The target is a STAS domain-containing protein from Undibacterium, possibly a single domain of it: MSMQAANDLNVNSATAILQSGLVAIAAGSTDFDMSRYTVVDSVAVTVMLAWQRAAVAAGKTATFRGVQDNLRSLIALYGVTDLLALEDQERH

The starting binder is an antibody Fv: VH: QVQLVQSGAEVKKPGSSVKVSCKASGGTFLNLAISWVRQAPGQGLEWMGRIITIVSRANYAQKFQGRVTITADESTSTAYMELSSLRSEDTAVYYCASNDLMSAKLGFALDIWGQGTMVTVSS VL: DIQMTQSPSSLSASVGDRVTITCRASQGIGNYLAWYQQKPGKAPKLLIYDADKLETGVPSRFSGSGSGTDFTFTISSLQPEDIATYYCQQVFSPLLTFGGGTKVEIK

HC and LC mark the binder's heavy and light chains, each numbered sequentially, and residues without a chain label belong to the target. Every structure and outcome described here is computed, and none is measured.

The site is mostly helical. One stretch presents S42, V43, T46, L49, A50 and R53, and another runs from L77 and Y78 through a loop residue, G79, to V80, D82 and L83. In the starting model, CDR-H2 spans the two, with charged contacts to R53 and D82 supplied by framework residue HC E74 and by HC R57. CDR-H3 lies against V43, T46 and Y78 and reaches V11, while the light chain gathers around L77. Each variant is made from the best design so far, called the reference, and is compared with it.

HC R57T, in CDR-H2, underperforms the reference in silico by a wide margin. The arginine forms a salt bridge with D82, hydrogen-bonds to the backbone of G79 and packs against V80 and L83. The variant cannot be docked with confidence, so its contacts are unknown. Threonine is short and uncharged, and probably cannot replace a side chain that both crosses a greasy surface and delivers a positive charge.

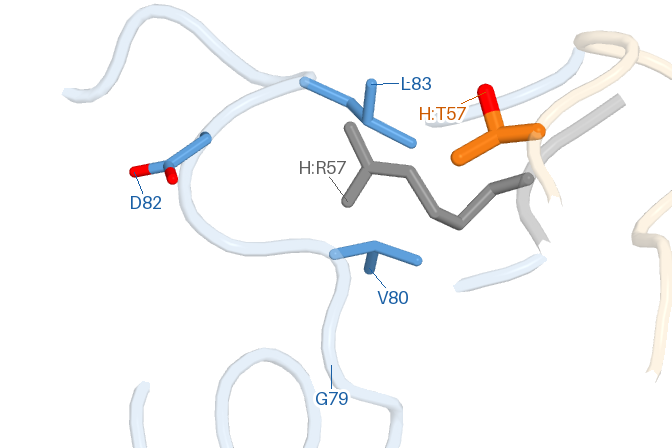
HC R57T near G79, V80, D82 and L83, with the old side chain in gray, the new one in orange and target residues in blue. Here and below, any dashes link polar atoms that lie close in one sampled model; the description keeps to bonds found in a majority of the models.

HC I52L, also in CDR-H2, is level with the reference by the score. Isoleucine rests on Y78, whereas leucine only grazes L49, Y78 and V80. Nearby, HC L30 picks up packing against R53 as HC I54 loses it. Close contact between this position and Y78 appears dispensable, and the starting design remains the reference.

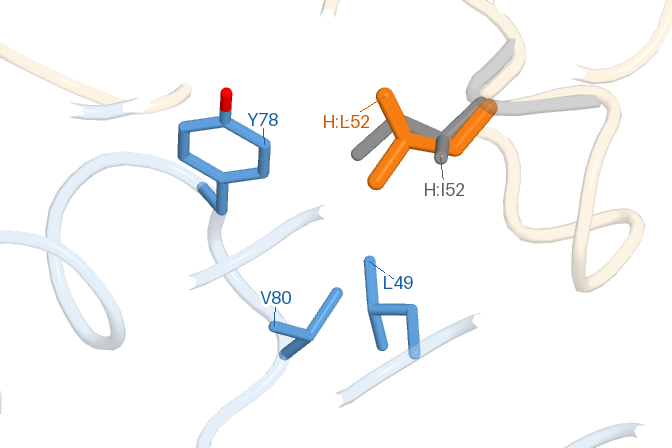
HC I52L with L49, Y78 and V80.

HC V55I is predicted to destabilize the complex severely. This CDR-H2 valine sits against L49 and L83, and with isoleucine the model finds no reliable binding arrangement. The mutation adds just one methylene group, which suggests that the space between the two leucines is already full. A chemically conservative change can still be a poor fit.

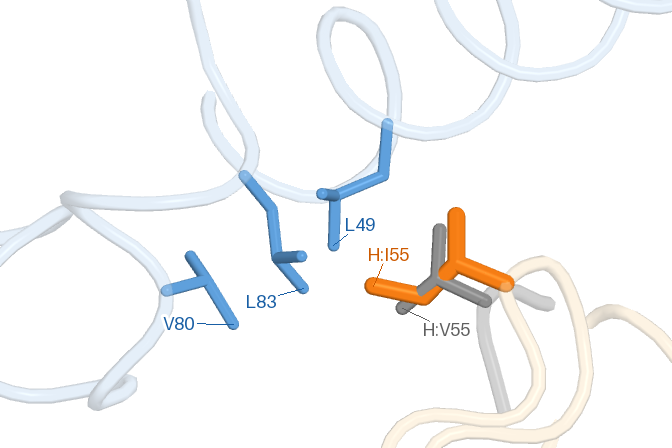
HC V55I with L49, V80 and L83.

LC Y32R, in CDR-L1, performs on a par with the reference in silico. The tyrosine ring packs on L77, while arginine makes no lasting contact with the target. HC L30 gains packing on R53, and HC K105 loses its backbone hydrogen bond to S42. The ring seems to contribute little, perhaps because other light-chain residues also cover L77. The mutation is not kept.

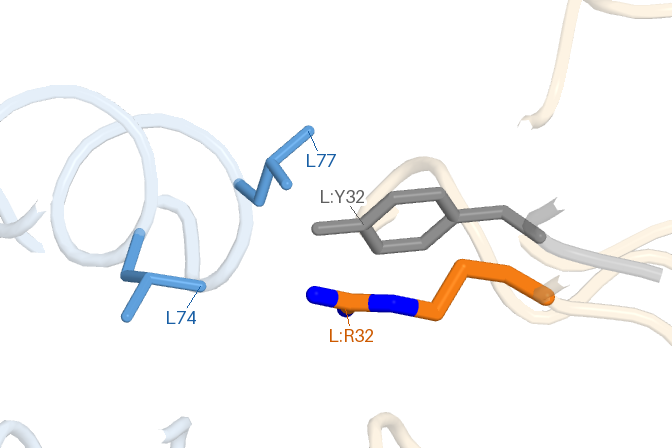
LC Y32R with L74 and L77.

For HC L101T, in CDR-H3, the score shows no real change. Leucine packs on T46 and Y78 and makes a backbone hydrogen bond to T46. Threonine keeps both interactions with T46 and adds a second hydrogen bond to it, but gives up Y78, and HC I54 also stops packing on R53. The polar gain may offset the lost hydrophobic contact. Leucine stays in the reference.

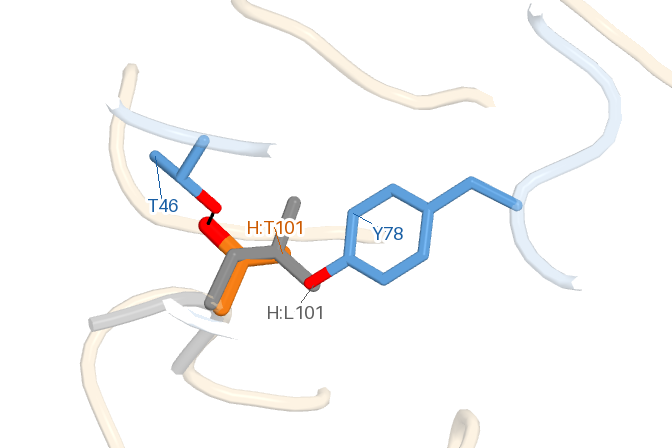
HC L101T with T46 and Y78.

HC S103M is predicted neither to stabilize nor to destabilize the complex. The serine, in CDR-H3, brushes V11, S42 and V43, and the much longer methionine still only brushes V11 and V43. Extra hydrophobic bulk evidently finds nothing to fill here, and it is not carried forward.

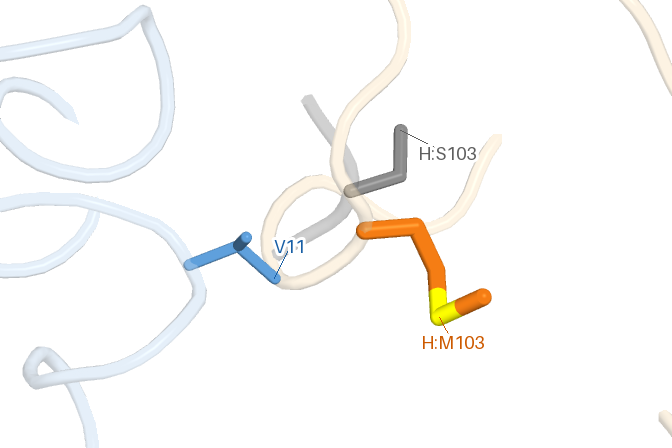
HC S103M with V11.

HC T53V/L106G outperforms the reference in silico. Neither position, in CDR-H2 and CDR-H3 respectively, holds a steady contact with the target before or after. The differences lie elsewhere: HC L30 packs on R53, HC R50 hydrogen-bonds to the backbone of Y78, and HC K105 loses its backbone bond to S42. The mutations may let the loops settle differently, since valine removes a hydroxyl and glycine frees the backbone, but their effects cannot be separated. Both enter the new reference.

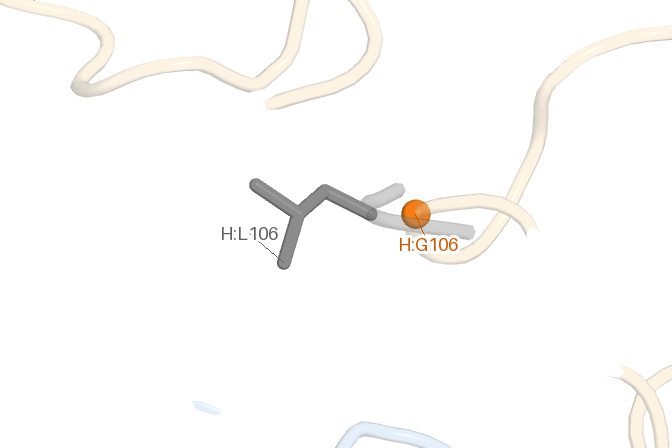
HC L106G, with no target residue close enough to be drawn.

HC I54L, in CDR-H2, is superior by the score. Isoleucine packs on L49, A50 and R53 and makes a backbone hydrogen bond to R53. Leucine retains that bond and the packing on L49 and A50, although its packing on R53 comes and goes between models. No new contact explains the gain. Moving the side-chain branch one carbon outward may simply suit the helix surface better. This variant becomes the reference.

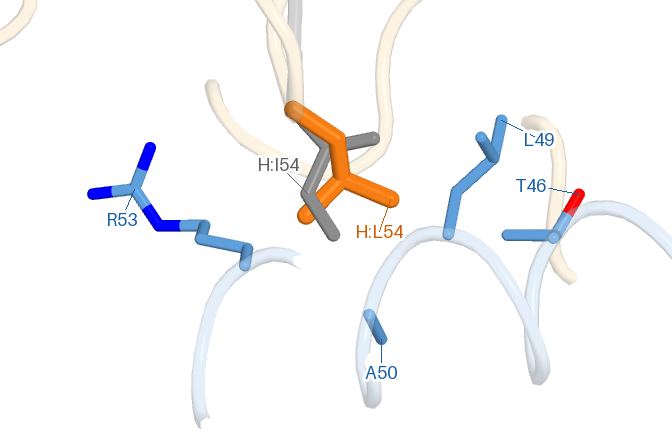
HC I54L with T46, L49, A50 and R53.

LC F92G, in CDR-L3, is predicted to stabilize the complex. Phenylalanine packs on L77, and glycine hardly reaches it, so the contacts alone do not account for the result. The ring may have been crowding the interface, or glycine may allow a more comfortable loop conformation. A visible contact is not necessarily a useful one. The glycine is carried forward.

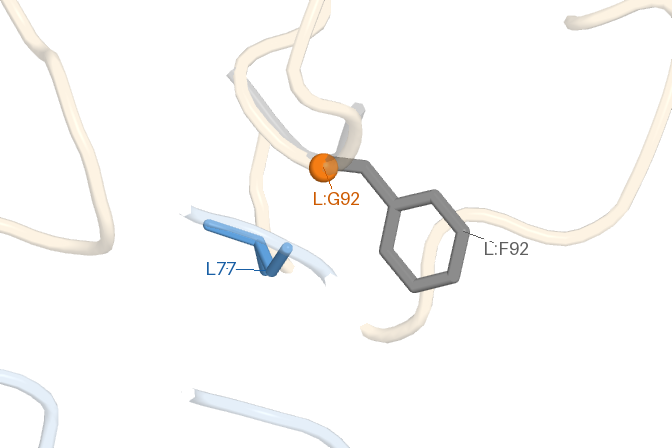
LC F92G with L77.

HC A104S, in CDR-H3, matches the reference in silico. By this stage the alanine only skims S42 and V43. Serine packs against V11 and D41, but HC F108 loses its contact with L77. This looks like an even trade, and the reference keeps alanine.

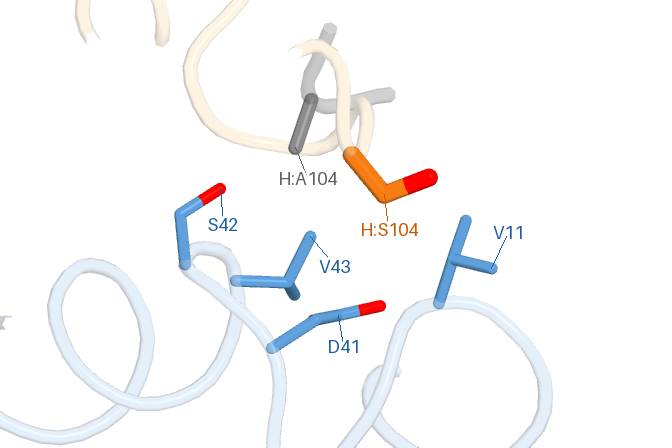
HC A104S with V11, D41, S42 and V43.

HC F108P, in CDR-H3, is far inferior by the score. Phenylalanine lies across both L77 and Y78, while proline reaches only Y78. Gains elsewhere do not compensate: HC R50 bonds to the Y78 backbone, HC R57 packs on V80, and the HC K105 backbone bonds to S42. Losing L77 is unlikely to be the whole explanation, because HC A104S loses the same contact at no net cost. Proline also removes the aromatic bulk and constrains the backbone, either of which could disturb the loop.

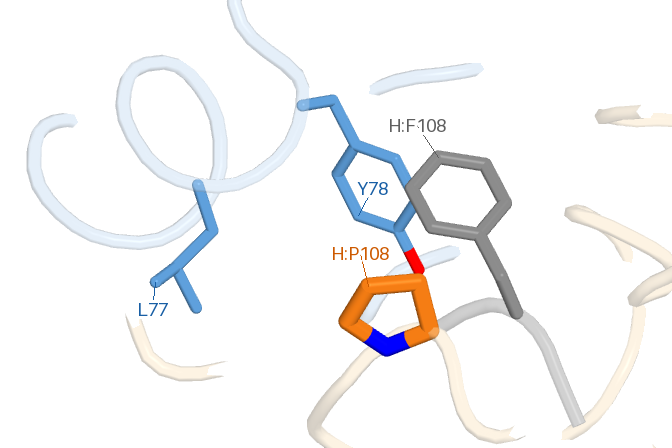
HC F108P with L77 and Y78.

LC K53N, in CDR-L2, leaves the predicted stability of the complex essentially unchanged. Neither lysine nor asparagine engages the target steadily, so the positive charge appears to matter little. The reference stands.

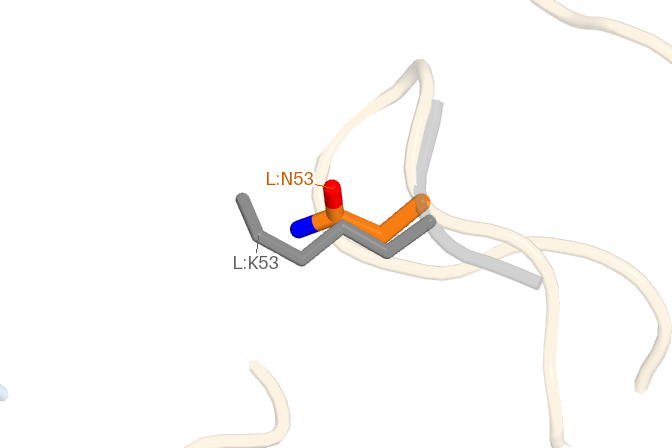
LC K53N, with no target residue near enough to be shown.

HC A104S/LC G30N ties with the reference by the score. The serine again exchanges glancing contact with S42 and V43 for packing on V11, and HC F108 again lets go of L77. LC position 30, in CDR-L1, has no stable target contact as glycine or asparagine. The pair behaves much like HC A104S alone and is not adopted.

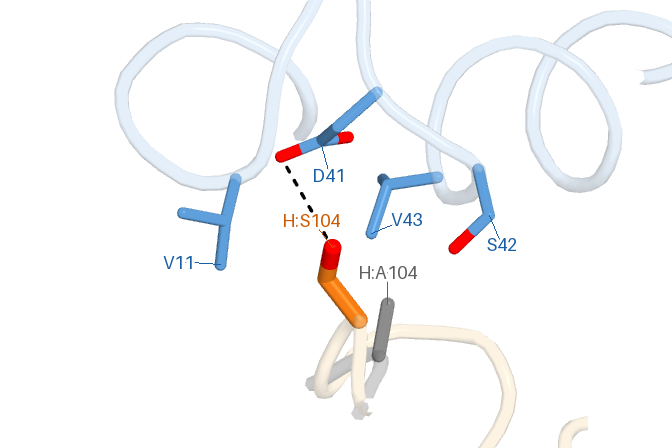
HC A104S, from the variant with LC G30N, beside V11, D41, S42 and V43.

HC A104S/LC E55Q neither outperforms nor underperforms in silico. The serine packs on V11, this time with HC F108 keeping L77 and HC R57 gaining V80. LC position 55, in CDR-L2, makes no steady contact with or without its negative charge. The added packing brings no predicted benefit, so the reference is unchanged.

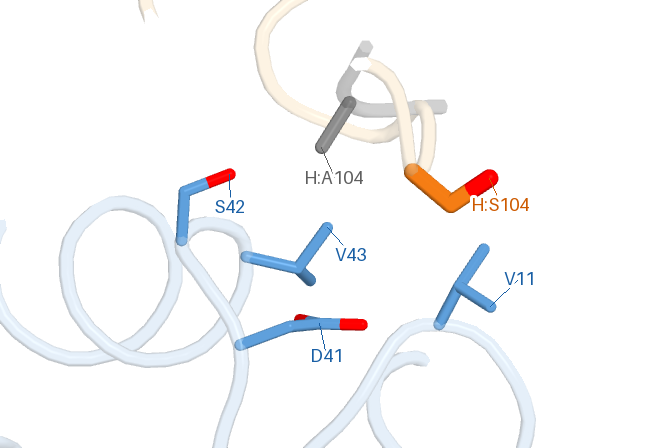
HC A104S, from the variant with LC E55Q, beside V11, D41, S42 and V43.

HC L54K/LC V91I underperforms the reference in silico. Lysine preserves the packing on L49 and A50 and the backbone bond to R53, but does not pack on R53. LC position 91, in CDR-L3, only grazes L77 with either side chain, and HC R57 gains packing on V80. A positive charge on a hydrophobic patch beside R53 is a plausible cause, though the larger isoleucine could also contribute and neither mutation is tested alone. Both are dropped.

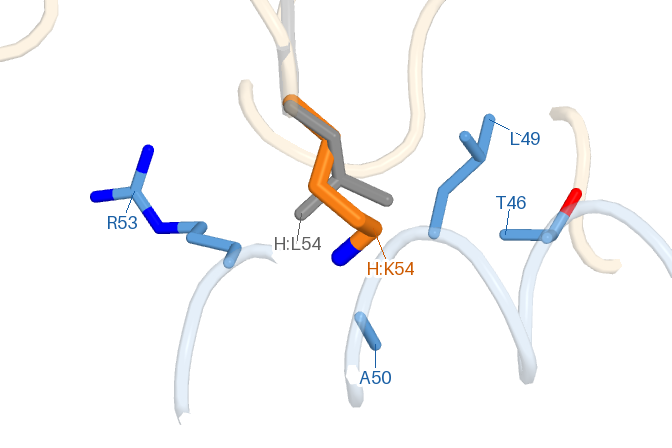
HC L54K with T46, L49, A50 and R53.

The best design overall carries HC T53V/I54L/L106G and LC F92G. It is far superior to the starting design by the score, and its interface is modelled with confidence: VH: QVQLVQSGAEVKKPGSSVKVSCKASGGTFLNLAISWVRQAPGQGLEWMGRIIVLVSRANYAQKFQGRVTITADESTSTAYMELSSLRSEDTAVYYCASNDLMSAKGGFALDIWGQGTMVTVSS VL: DIQMTQSPSSLSASVGDRVTITCRASQGIGNYLAWYQQKPGKAPKLLIYDADKLETGVPSRFSGSGSGTDFTFTISSLQPEDIATYYCQQVGSPLLTFGGGTKVEIK

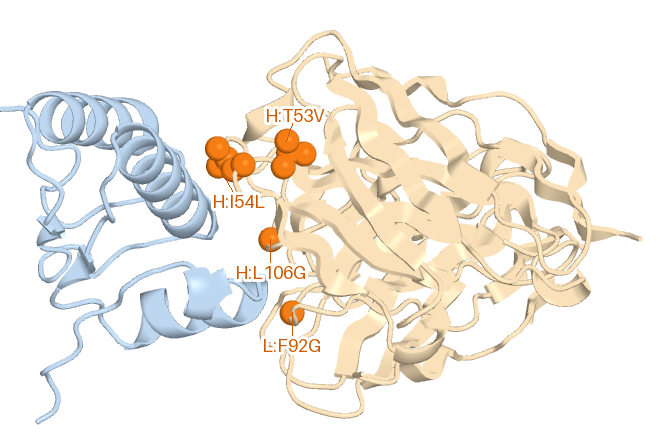
The final complex, with the target in pale blue, the binder in pale orange and side chains that differ from the start as orange spheres.

The predictions favor a binder that covers this helical surface with well-fitted hydrophobic side chains and pairs its two charged residues. CDR-H2 carries much of that arrangement: leucine at HC 54 against L49, A50 and R53, a compact valine at HC 55 between L49 and L83, and arginine at HC 57 for D82 and the G79 backbone. HC E74 and HC L30 also meet R53, although neither is varied here. In CDR-H3, the models favor phenylalanine at HC 108 over L77 and Y78, accept leucine or threonine at HC 101 against T46, and place HC M102 on V43 and T46. Around L77, LC Y32 and LC P94 provide cover, though the tyrosine is replaceable, and glycine is preferred to phenylalanine at LC 92. The HC T53V/L106G pair is favored despite making no steady target contact.

The predictions argue against trading HC R57 for a short neutral residue, enlarging HC V55, putting proline at HC 108 and, less certainly, placing lysine at HC 54. The substitutions tried near V11 and in CDR-L2 offer no predicted gain.